The site combines three kinds of surface that seldom favor the same partner: apolar and aromatic side chains on helices, basic and acidic groups close by, and a loop that exposes its backbone. A binder has to cover the first, pair charges correctly with the second and supply hydrogen bonds to the third. The target is the DUF3775 domain-containing protein from a Candidatus Melainabacteria bacterium, and the binder is a nanobody. All structures here are models, and whether a change strengthens, weakens or preserves binding was likewise judged by computation, not by experiment.

Target sequence: MSVLKLTKTLDAEIVLEIIKLSDQSRNTERLMFQKLMTNQTQADAESPKRSLIDVLNSMSDEQVIELTALMWLGRGDYANETVKDAYLDALEVARKAFKREEVGYLVDKPLKAYLLKAMEFEADGAL
Starting nanobody: QVQLVESGGGLVQAGGSLRLSCAASGRTLSTYNLGWFRQAPGKEREFVAAINALASRTYYADSVKGRFTISRDNAKNTVYLQMNSLKPEDTAVYYCAANNDPGAIRDPNEYAYWGQGTQVTVSS

A model of the two together, with the target as the first chain:
Amino acid sequence: MSVLKLTKTLDAEIVLEIIKLSDQSRNTERLMFQKLMTNQTQADAESPKRSLIDVLNSMSDEQVIELTALMWLGRGDYANETVKDAYLDALEVARKAFKREEVGYLVDKPLKAYLLKAMEFEADGAL
Amino acid sequence: QVQLVESGGGLVQAGGSLRLSCAASGRTLSTYNLGWFRQAPGKEREFVAAINALASRTYYADSVKGRFTISRDNAKNTVYLQMNSLKPEDTAVYYCAANNDPGAIRDPNEYAYWGQGTQVTVSS
Repeated sequence: MSVLKLTKTLDAEIVLEIIKLSDQSRNTERLMFQKLMTNQTQADAESPKRSLIDVLNSMSDEQVIELTALMWLGRGDYANETVKDAYLDALEVARKAFKREEVGYLVDKPLKAYLLKAMEFEADGAL
Repeated sequence: QVQLVESGGGLVQAGGSLRLSCAASGRTLSTYNLGWFRQAPGKEREFVAAINALASRTYYADSVKGRFTISRDNAKNTVYLQMNSLKPEDTAVYYCAANNDPGAIRDPNEYAYWGQGTQVTVSS
């Protein structure tokens, strides 16, 4: 049972699911590109990228805003005296930038790397 | 597309000042996050300063806080880096960069447009 203390609406279960789907989506796209380059057909009935889009679309606006801020924190864009203050700086920008269409922005990011790093920062209490 | 051209580099004694300019053409910079990065020989490119367009905030590397000031002039489509109290460790090629990713501040990999760089050399 994991708890994110930085976020108010986004919990660790959702973040871990997003990490998994993003990782699967990027792996599937690489495999599909290889098949197209070899002129092979595929018959996948379900796409991890579609599943990721569906999860992001089901989330509230505040959950998406918090996810975006968490991702930017993990990407290394924000620093401050504390992890919490760095997250709050990122959160302010995420709120000002927010449009529902930004689900497309998030889908193409390497969310596994960034979100795992953000969770590490929270657990360690240090950037 | 966006073209960035830096100017204002040169040789200066320790304790001196320089002002770098970065002029943009092709598109206006008013909605872009703007940054300055530097690279010394044998080192990785490192963050110096940035302006976040959306939040109207400036950000600085710890090593330059209190000495450097980033600013922008949207009418001239230009970003500046005022460098005061220069030290020999500030010696580097300085690059101007721009991006439209709203959260990109310190990560050079998130900047889409780069200038060719201008040399700053601080003698002891």

Residues are numbered sequentially along each chain as shown, not by an antibody scheme, and every change written with "p." is in the nanobody. In the starting model, CDR2 supplies Asn52 and Leu54, which pack against the target's Val93 and its Lys96 and Ala97 respectively, Arg57, which forms salt bridges with the target's Asp89 and Glu92, and Tyr59, which packs on the target's Tyr78. CDR3 supplies Asp101 and Glu110, both salt-bridged to the target's Arg75 and Lys109, and Pro102, which sits on the target's Trp72 and Ala97. Ile105, Arg106 and Asp107 line the target's loop at Asp77. This design is the first running best.

The mutant p.Thr58Ala, in CDR2, is predicted to be advantageous. Neither Thr58 nor Ala58 has a steady contact with the target, so the contacts at this position do not explain the gain. Elsewhere in the model, Leu54 now reaches the target's Val93, Pro102 reaches its Tyr105, and the backbone of Gly103 hydrogen-bonds to its Tyr78. The change is kept, and Ala58 belongs to the running best from here on.

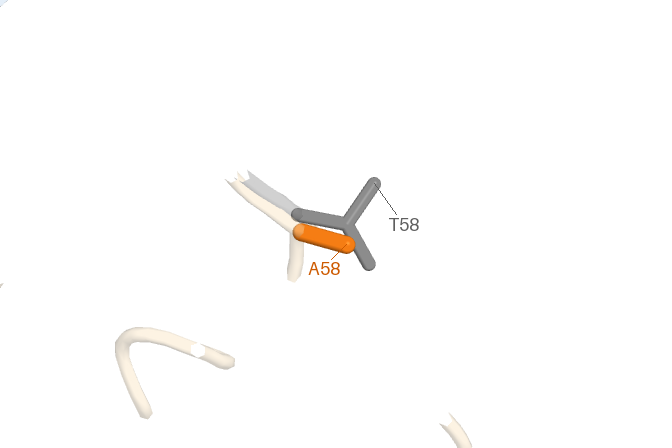
Close-up of p.Thr58Ala, with the old side chain in gray and the new one in orange; no target residue (blue) is close enough to be drawn. The close-ups each come from a single predicted structure, whose polar contacts are dashed; a bond that most other predictions lack is treated as absent in the text.

The mutant p.Gly103Met, in CDR3, is expected to be a much weaker binder than the running best. Met103 packs on the target's Trp72, Glu102 and Tyr105 and its backbone bonds to Arg75, but the backbone bond from Gly103 to Tyr78 is gone, as is the bond from Arg106's side chain to the backbone of Asp77. Perhaps a bulky side chain does not fit where glycine has none. The running best stands.

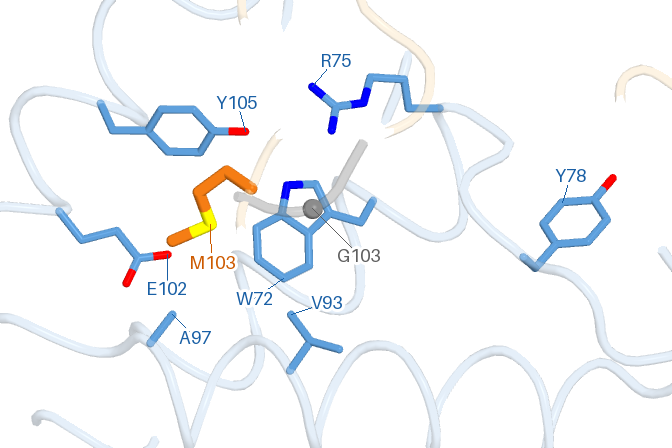
Close-up of p.Gly103Met with the target's Trp72, Arg75, Tyr78 and Tyr105 among the residues drawn.

With p.Ala55Tyr, in CDR2, predicted affinity falls. Ala55 makes only slight contact with the target's Val93 and Lys96, whereas Tyr55 packs on both and on Glu92, and its side chain hydrogen-bonds to the backbone of Glu92. Meanwhile Leu54 loses Val93 and Pro102 loses Tyr105. The larger side chain may gain its own contacts at the expense of its neighbors' apolar ones. Ala55 stays.

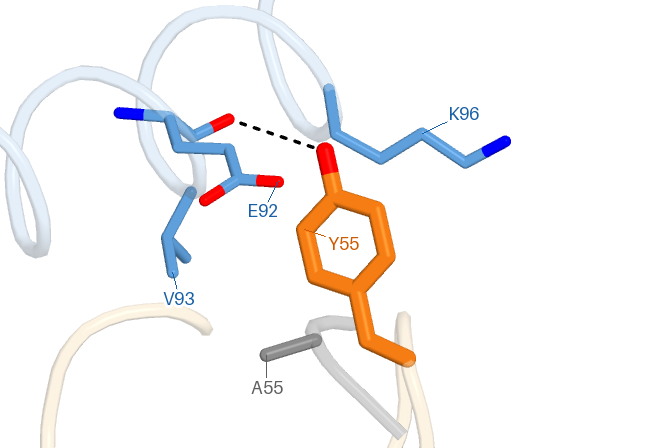
Close-up of p.Ala55Tyr with the target's Glu92, Val93 and Lys96.

The double mutant p.Asn52Asp + p.Pro102Thr, spanning CDR2 and CDR3, is predicted to be strongly damaging. Asn52 now only grazes the target's Tyr78 and Val93, while Pro102 packs on Trp72, Ala97 and Tyr105. The model of the mutant is too uncertain for its new contacts to be read. A more polar residue at 102 and an added negative charge at 52 both seem poorly suited to these largely apolar surroundings, but the two effects cannot be separated. Neither change is kept.

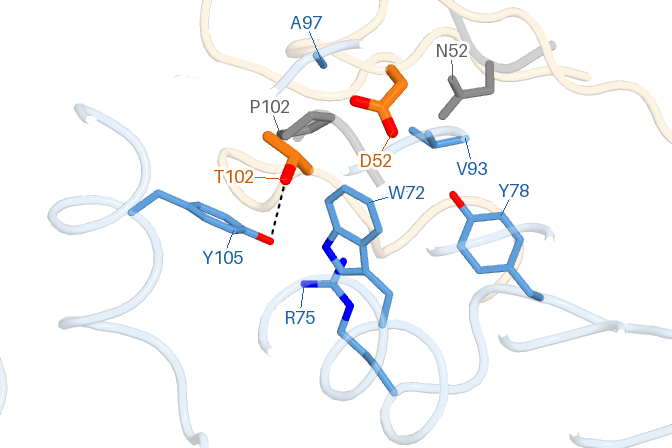
Close-up of p.Asn52Asp + p.Pro102Thr with the target's Trp72, Tyr78, Val93, Ala97 and Tyr105 among the residues drawn.

The mutant p.Arg57Gln, in CDR2, is expected to be a weaker binder. Arg57 holds salt bridges with the target's Asp89 and Glu92; Gln57 merely brushes Asp89. Arg106 also loses both its hydrogen bonds to Asp77. The likely reason is charge, since glutamine is neutral and cannot form a salt bridge with either acid. Arg57 remains in the running best.

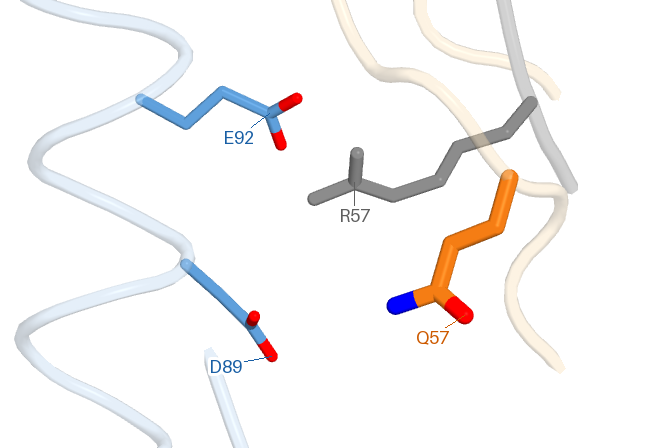
Close-up of p.Arg57Gln with the target's Asp89 and Glu92.

For p.Arg106Trp, in CDR3, predicted affinity falls steeply. Trp106 still packs on the target's Asp77 and Ala79, adds Tyr78, and keeps a side-chain hydrogen bond to the backbone of Asp77. Its own backbone bond to Asp77 disappears, however, along with those of Ile105 to Asp77 and Gly103 to Tyr78, and Pro102 leaves Tyr105. The bulk of tryptophan may disturb how CDR3 lies along the loop. Arg106 is retained.

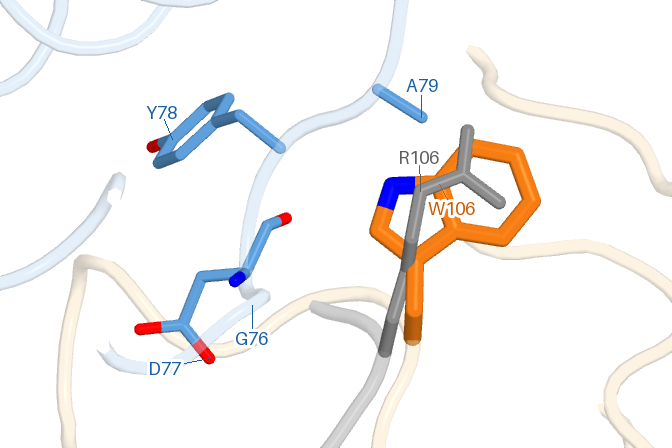
Close-up of p.Arg106Trp with the target's Gly76, Asp77, Tyr78 and Ala79.

The double mutant p.Arg57His + p.Asp101Gln, again spanning CDR2 and CDR3, is predicted to be severely damaging. In the running best, Arg57 pairs with the target's Asp89 and Glu92, and Asp101 pairs with Arg75 and Lys109 while also bonding to and packing on Tyr105. No reliable arrangement emerges for the mutant, so its contacts cannot be compared. Gln101 is neutral and His57 at best weakly charged, so both ionic anchors are probably weakened at once; the shares are unknown. Both original residues stay.

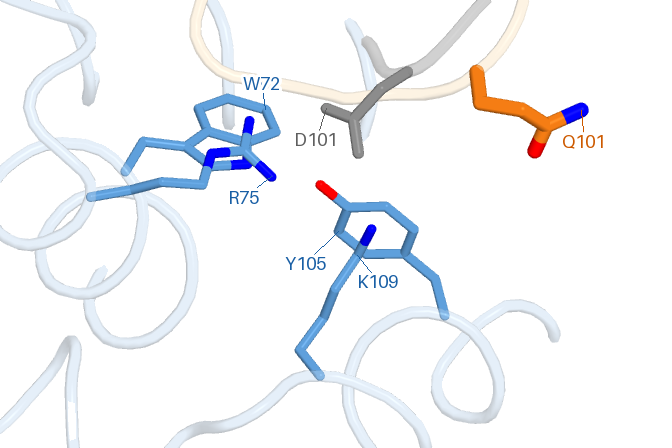
Close-up of p.Asp101Gln, laid onto the earlier design's pose, with the target's Trp72, Arg75, Tyr105 and Lys109.

The mutant p.Asp101Glu, in CDR3, is expected to be a weaker binder. Glu101 keeps every contact listed for Asp101: the salt bridges to the target's Arg75 and Lys109, and the hydrogen bond and packing with Tyr105. The losses lie elsewhere, as Pro102 leaves Ala97 and Tyr105 and Arg57 drops Glu92. The charge is the same, so the extra length of glutamate may be what displaces its neighbors. Asp101 is kept.

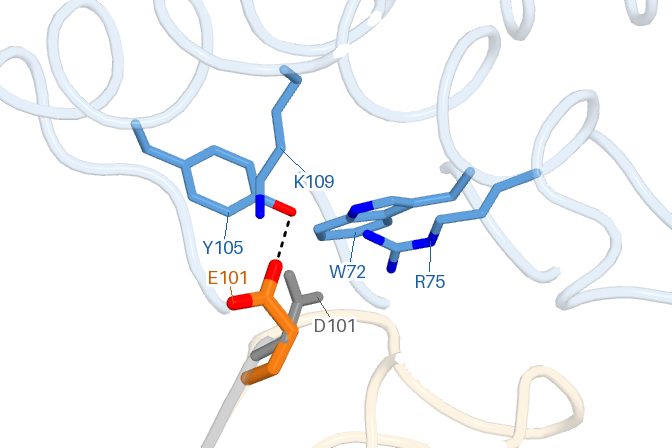
Close-up of p.Asp101Glu with the target's Trp72, Arg75, Tyr105 and Lys109.

The mutant p.Arg57Trp, in CDR2, is predicted to be damaging. Trp57 is far from idle: it packs on the target's Asp89, Glu92 and Val93 and hydrogen-bonds to Glu92. Yet both salt bridges of Arg57 are gone, Leu54 loses Val93, Pro102 loses Tyr105, and Arg106 loses its backbone bond to Asp77. Aromatic surface apparently does not make up for a positive charge facing two acids. The running best still carries Arg57.

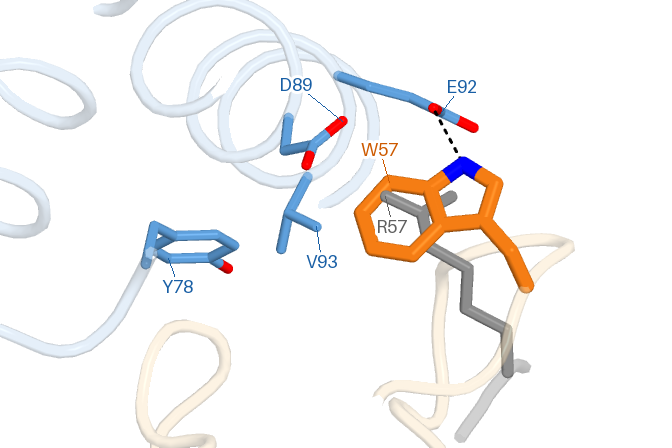
Close-up of p.Arg57Trp with the target's Tyr78, Asp89, Glu92 and Val93.

The mutant p.Leu29Phe, in CDR1, is predicted to be tolerated, with affinity essentially unchanged. Neither Leu29 nor Phe29 touches the target steadily, and no other contact shifts. Exchanging one apolar side chain for another away from the interface would be expected to matter little. With no gain to carry forward, Leu29 stays.

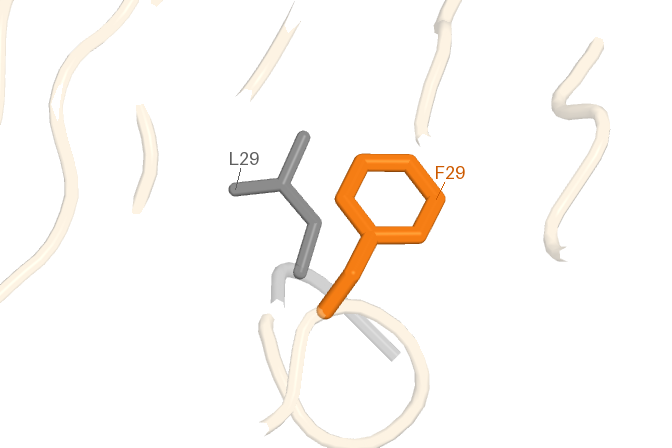
Close-up of p.Leu29Phe; no target residue is close enough to be drawn.

The mutant p.Ile105Ala, in CDR3, is likewise expected to bind about as well as the running best. Ala105 keeps the backbone hydrogen bond to the target's Asp77 and still packs on Asp77 and Tyr78. Ser56 gains bonds to Glu92 and Tyr59 reaches Asp89, while Arg57 loses Glu92, Pro102 loses Ala97 and Arg106 loses its side-chain bond to Asp77. The bulk of isoleucine therefore seems dispensable here. Ile105 nonetheless remains.

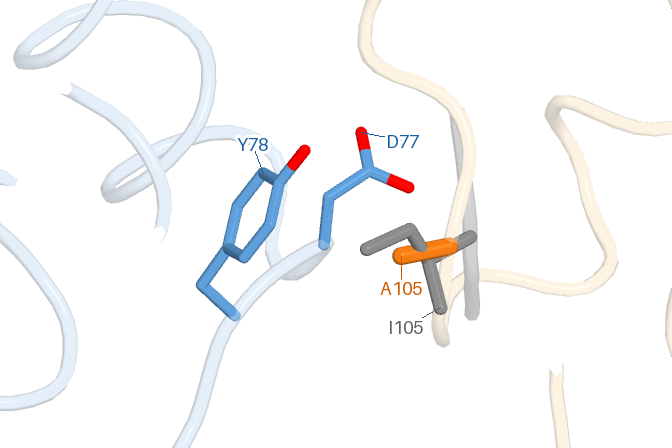
Close-up of p.Ile105Ala with the target's Asp77 and Tyr78.

For the double mutant p.Asn52Tyr + p.Ile105Tyr, in CDR2 and CDR3, predicted affinity falls. Tyr52 packs on the target's Tyr78, which Asn52 barely met. Tyr105 still packs on Asp77 and Tyr78, but a side-chain bond to the backbone of Asp77 replaces the backbone bond of Ile105. Arg57 loses Glu92, Pro102 loses Tyr105 and Gly103 loses Tyr78. Two bulky aromatics may crowd the site, though which one costs more is unresolved. Neither is kept.

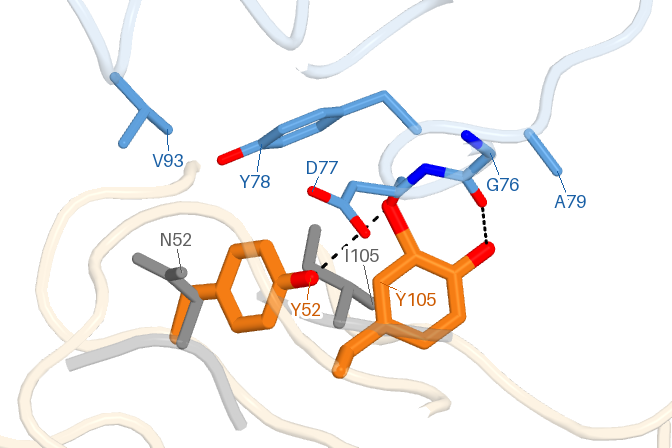
Close-up of p.Asn52Tyr + p.Ile105Tyr with the target's Gly76, Asp77, Tyr78, Ala79 and Val93.

The double mutant p.Leu54Tyr + p.Ala104Arg, in CDR2 and CDR3, is expected to be a far weaker binder. Leu54 packs on the target's Val93 and Ala97; Ala104 lies at the edge of contact with Arg75 and Asp77. The mutant's model is not dependable enough to show what replaces them. Arg104 would bring a positive charge near the target's Arg75, and Tyr54 is larger and more polar than leucine, but blame cannot be divided. Both changes are dropped.

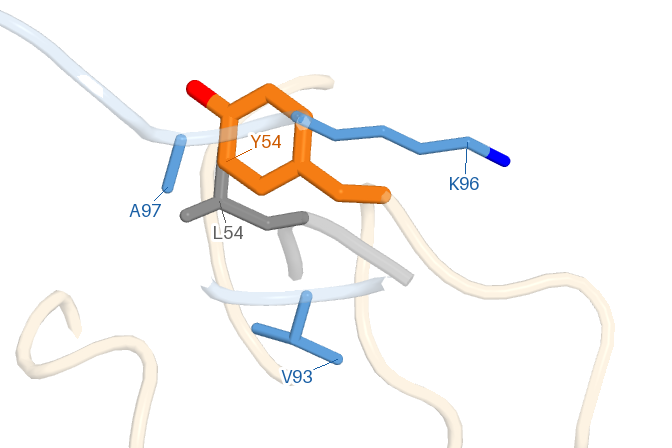
Close-up of p.Leu54Tyr with the target's Val93, Lys96 and Ala97.

The double mutant p.Ile105Thr + p.Asp107Leu, both in CDR3, is predicted to be advantageous. Thr105 replaces Ile105's backbone bond to the target's Asp77 with a side-chain bond to that residue's backbone, and still packs on Tyr78. Asp107 offers only a backbone bond to Asp77, whereas Leu107 packs on Arg75, Gly76 and Asp77. Ser56 gains Glu92, while Arg57 loses it, Pro102 loses Ala97 and Arg106 loses its backbone bond. Removing a negative charge beside the target's Asp77 may help, but the pair was not split. Both changes join Ala58 in the running best.

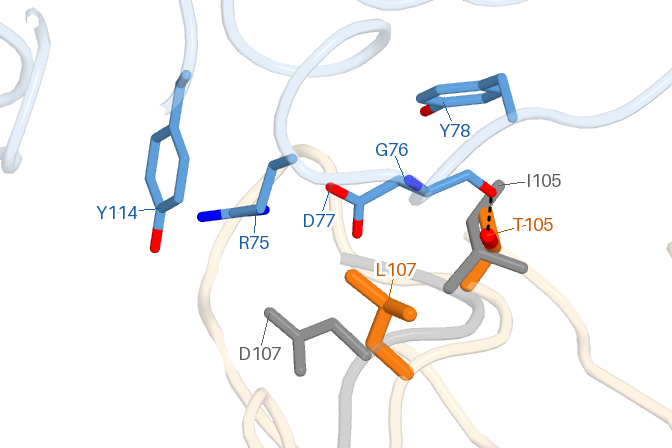
Close-up of p.Ile105Thr + p.Asp107Leu with the target's Arg75, Gly76, Asp77, Tyr78 and Tyr114.

With p.Glu110Leu, in CDR3, predicted affinity rises. Glu110 packs on the target's Arg75 and forms a salt bridge with it; Leu110 retains only the packing. Asn52 loses Val93 and Asp101 loses Lys109, so the contact list alone would not foretell a gain. Possibly the salt bridge was partly redundant, because Asp101 still pairs with Arg75, and an apolar side chain can rest on the nonpolar part of that arginine. The change is carried forward.

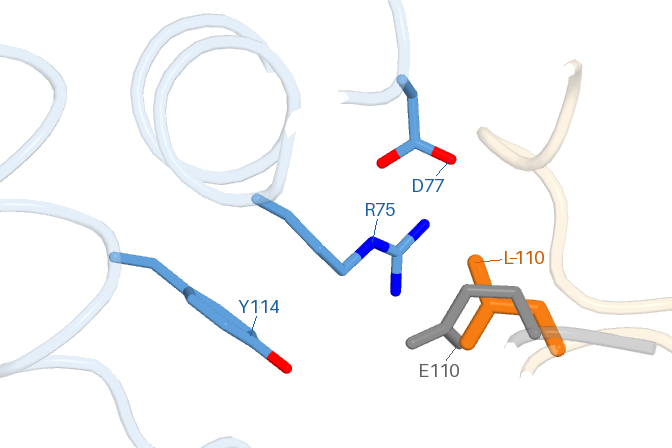
Close-up of p.Glu110Leu with the target's Arg75, Asp77 and Tyr114.

The best design overall therefore carries p.Thr58Ala + p.Ile105Thr + p.Asp107Leu + p.Glu110Leu, and is expected to be a much stronger binder than the starting nanobody.

Final nanobody: QVQLVESGGGLVQAGGSLRLSCAASGRTLSTYNLGWFRQAPGKEREFVAAINALASRAYYADSVKGRFTISRDNAKNTVYLQMNSLKPEDTAVYYCAANNDPGATRLPNLYAYWGQGTQVTVSS

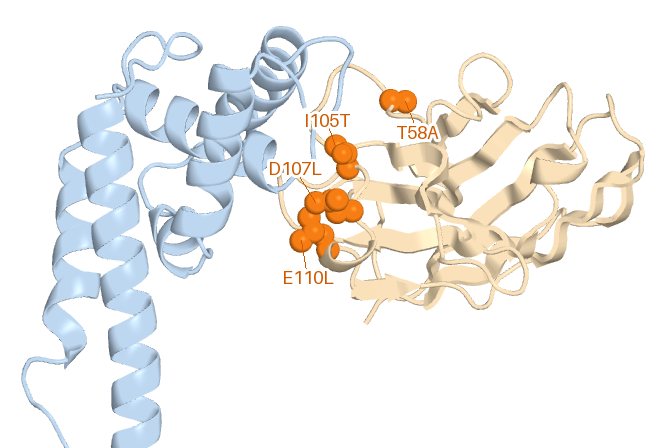
The whole final complex, with the target in pale blue, the nanobody in pale orange and the side chains that differ from the start as orange spheres.

For this target, the predictions favor a binder that keeps a few well-matched anchors and avoids bulk between them. Position 57 wants arginine facing the target's Asp89: glutamine and tryptophan both fare worse alone, and histidine fails in a pair. Position 101 wants aspartate, for Arg75 and Tyr105; even glutamate costs affinity in the models. Leu54 and Pro102 cover the apolar surface around Trp72, Val93, Ala97 and Tyr105, and their replacements do badly, though only in pairs. Gly103 should stay small, Ala55 is better not enlarged to tyrosine, and Arg106 is better not exchanged for tryptophan. Tyr59, packed on Tyr78, was never varied. Position 105 tolerates alanine and accepts threonine alongside Leu107, while tyrosine there is doubtful, having been tried only with Tyr52. Near Arg75, leucine is favored at 110 and, with less certainty about its own share, at 107. What to avoid is losing the charges at 57 and 101, or judging a large side chain by its new contacts alone: several made more of them and were still predicted to bind less well.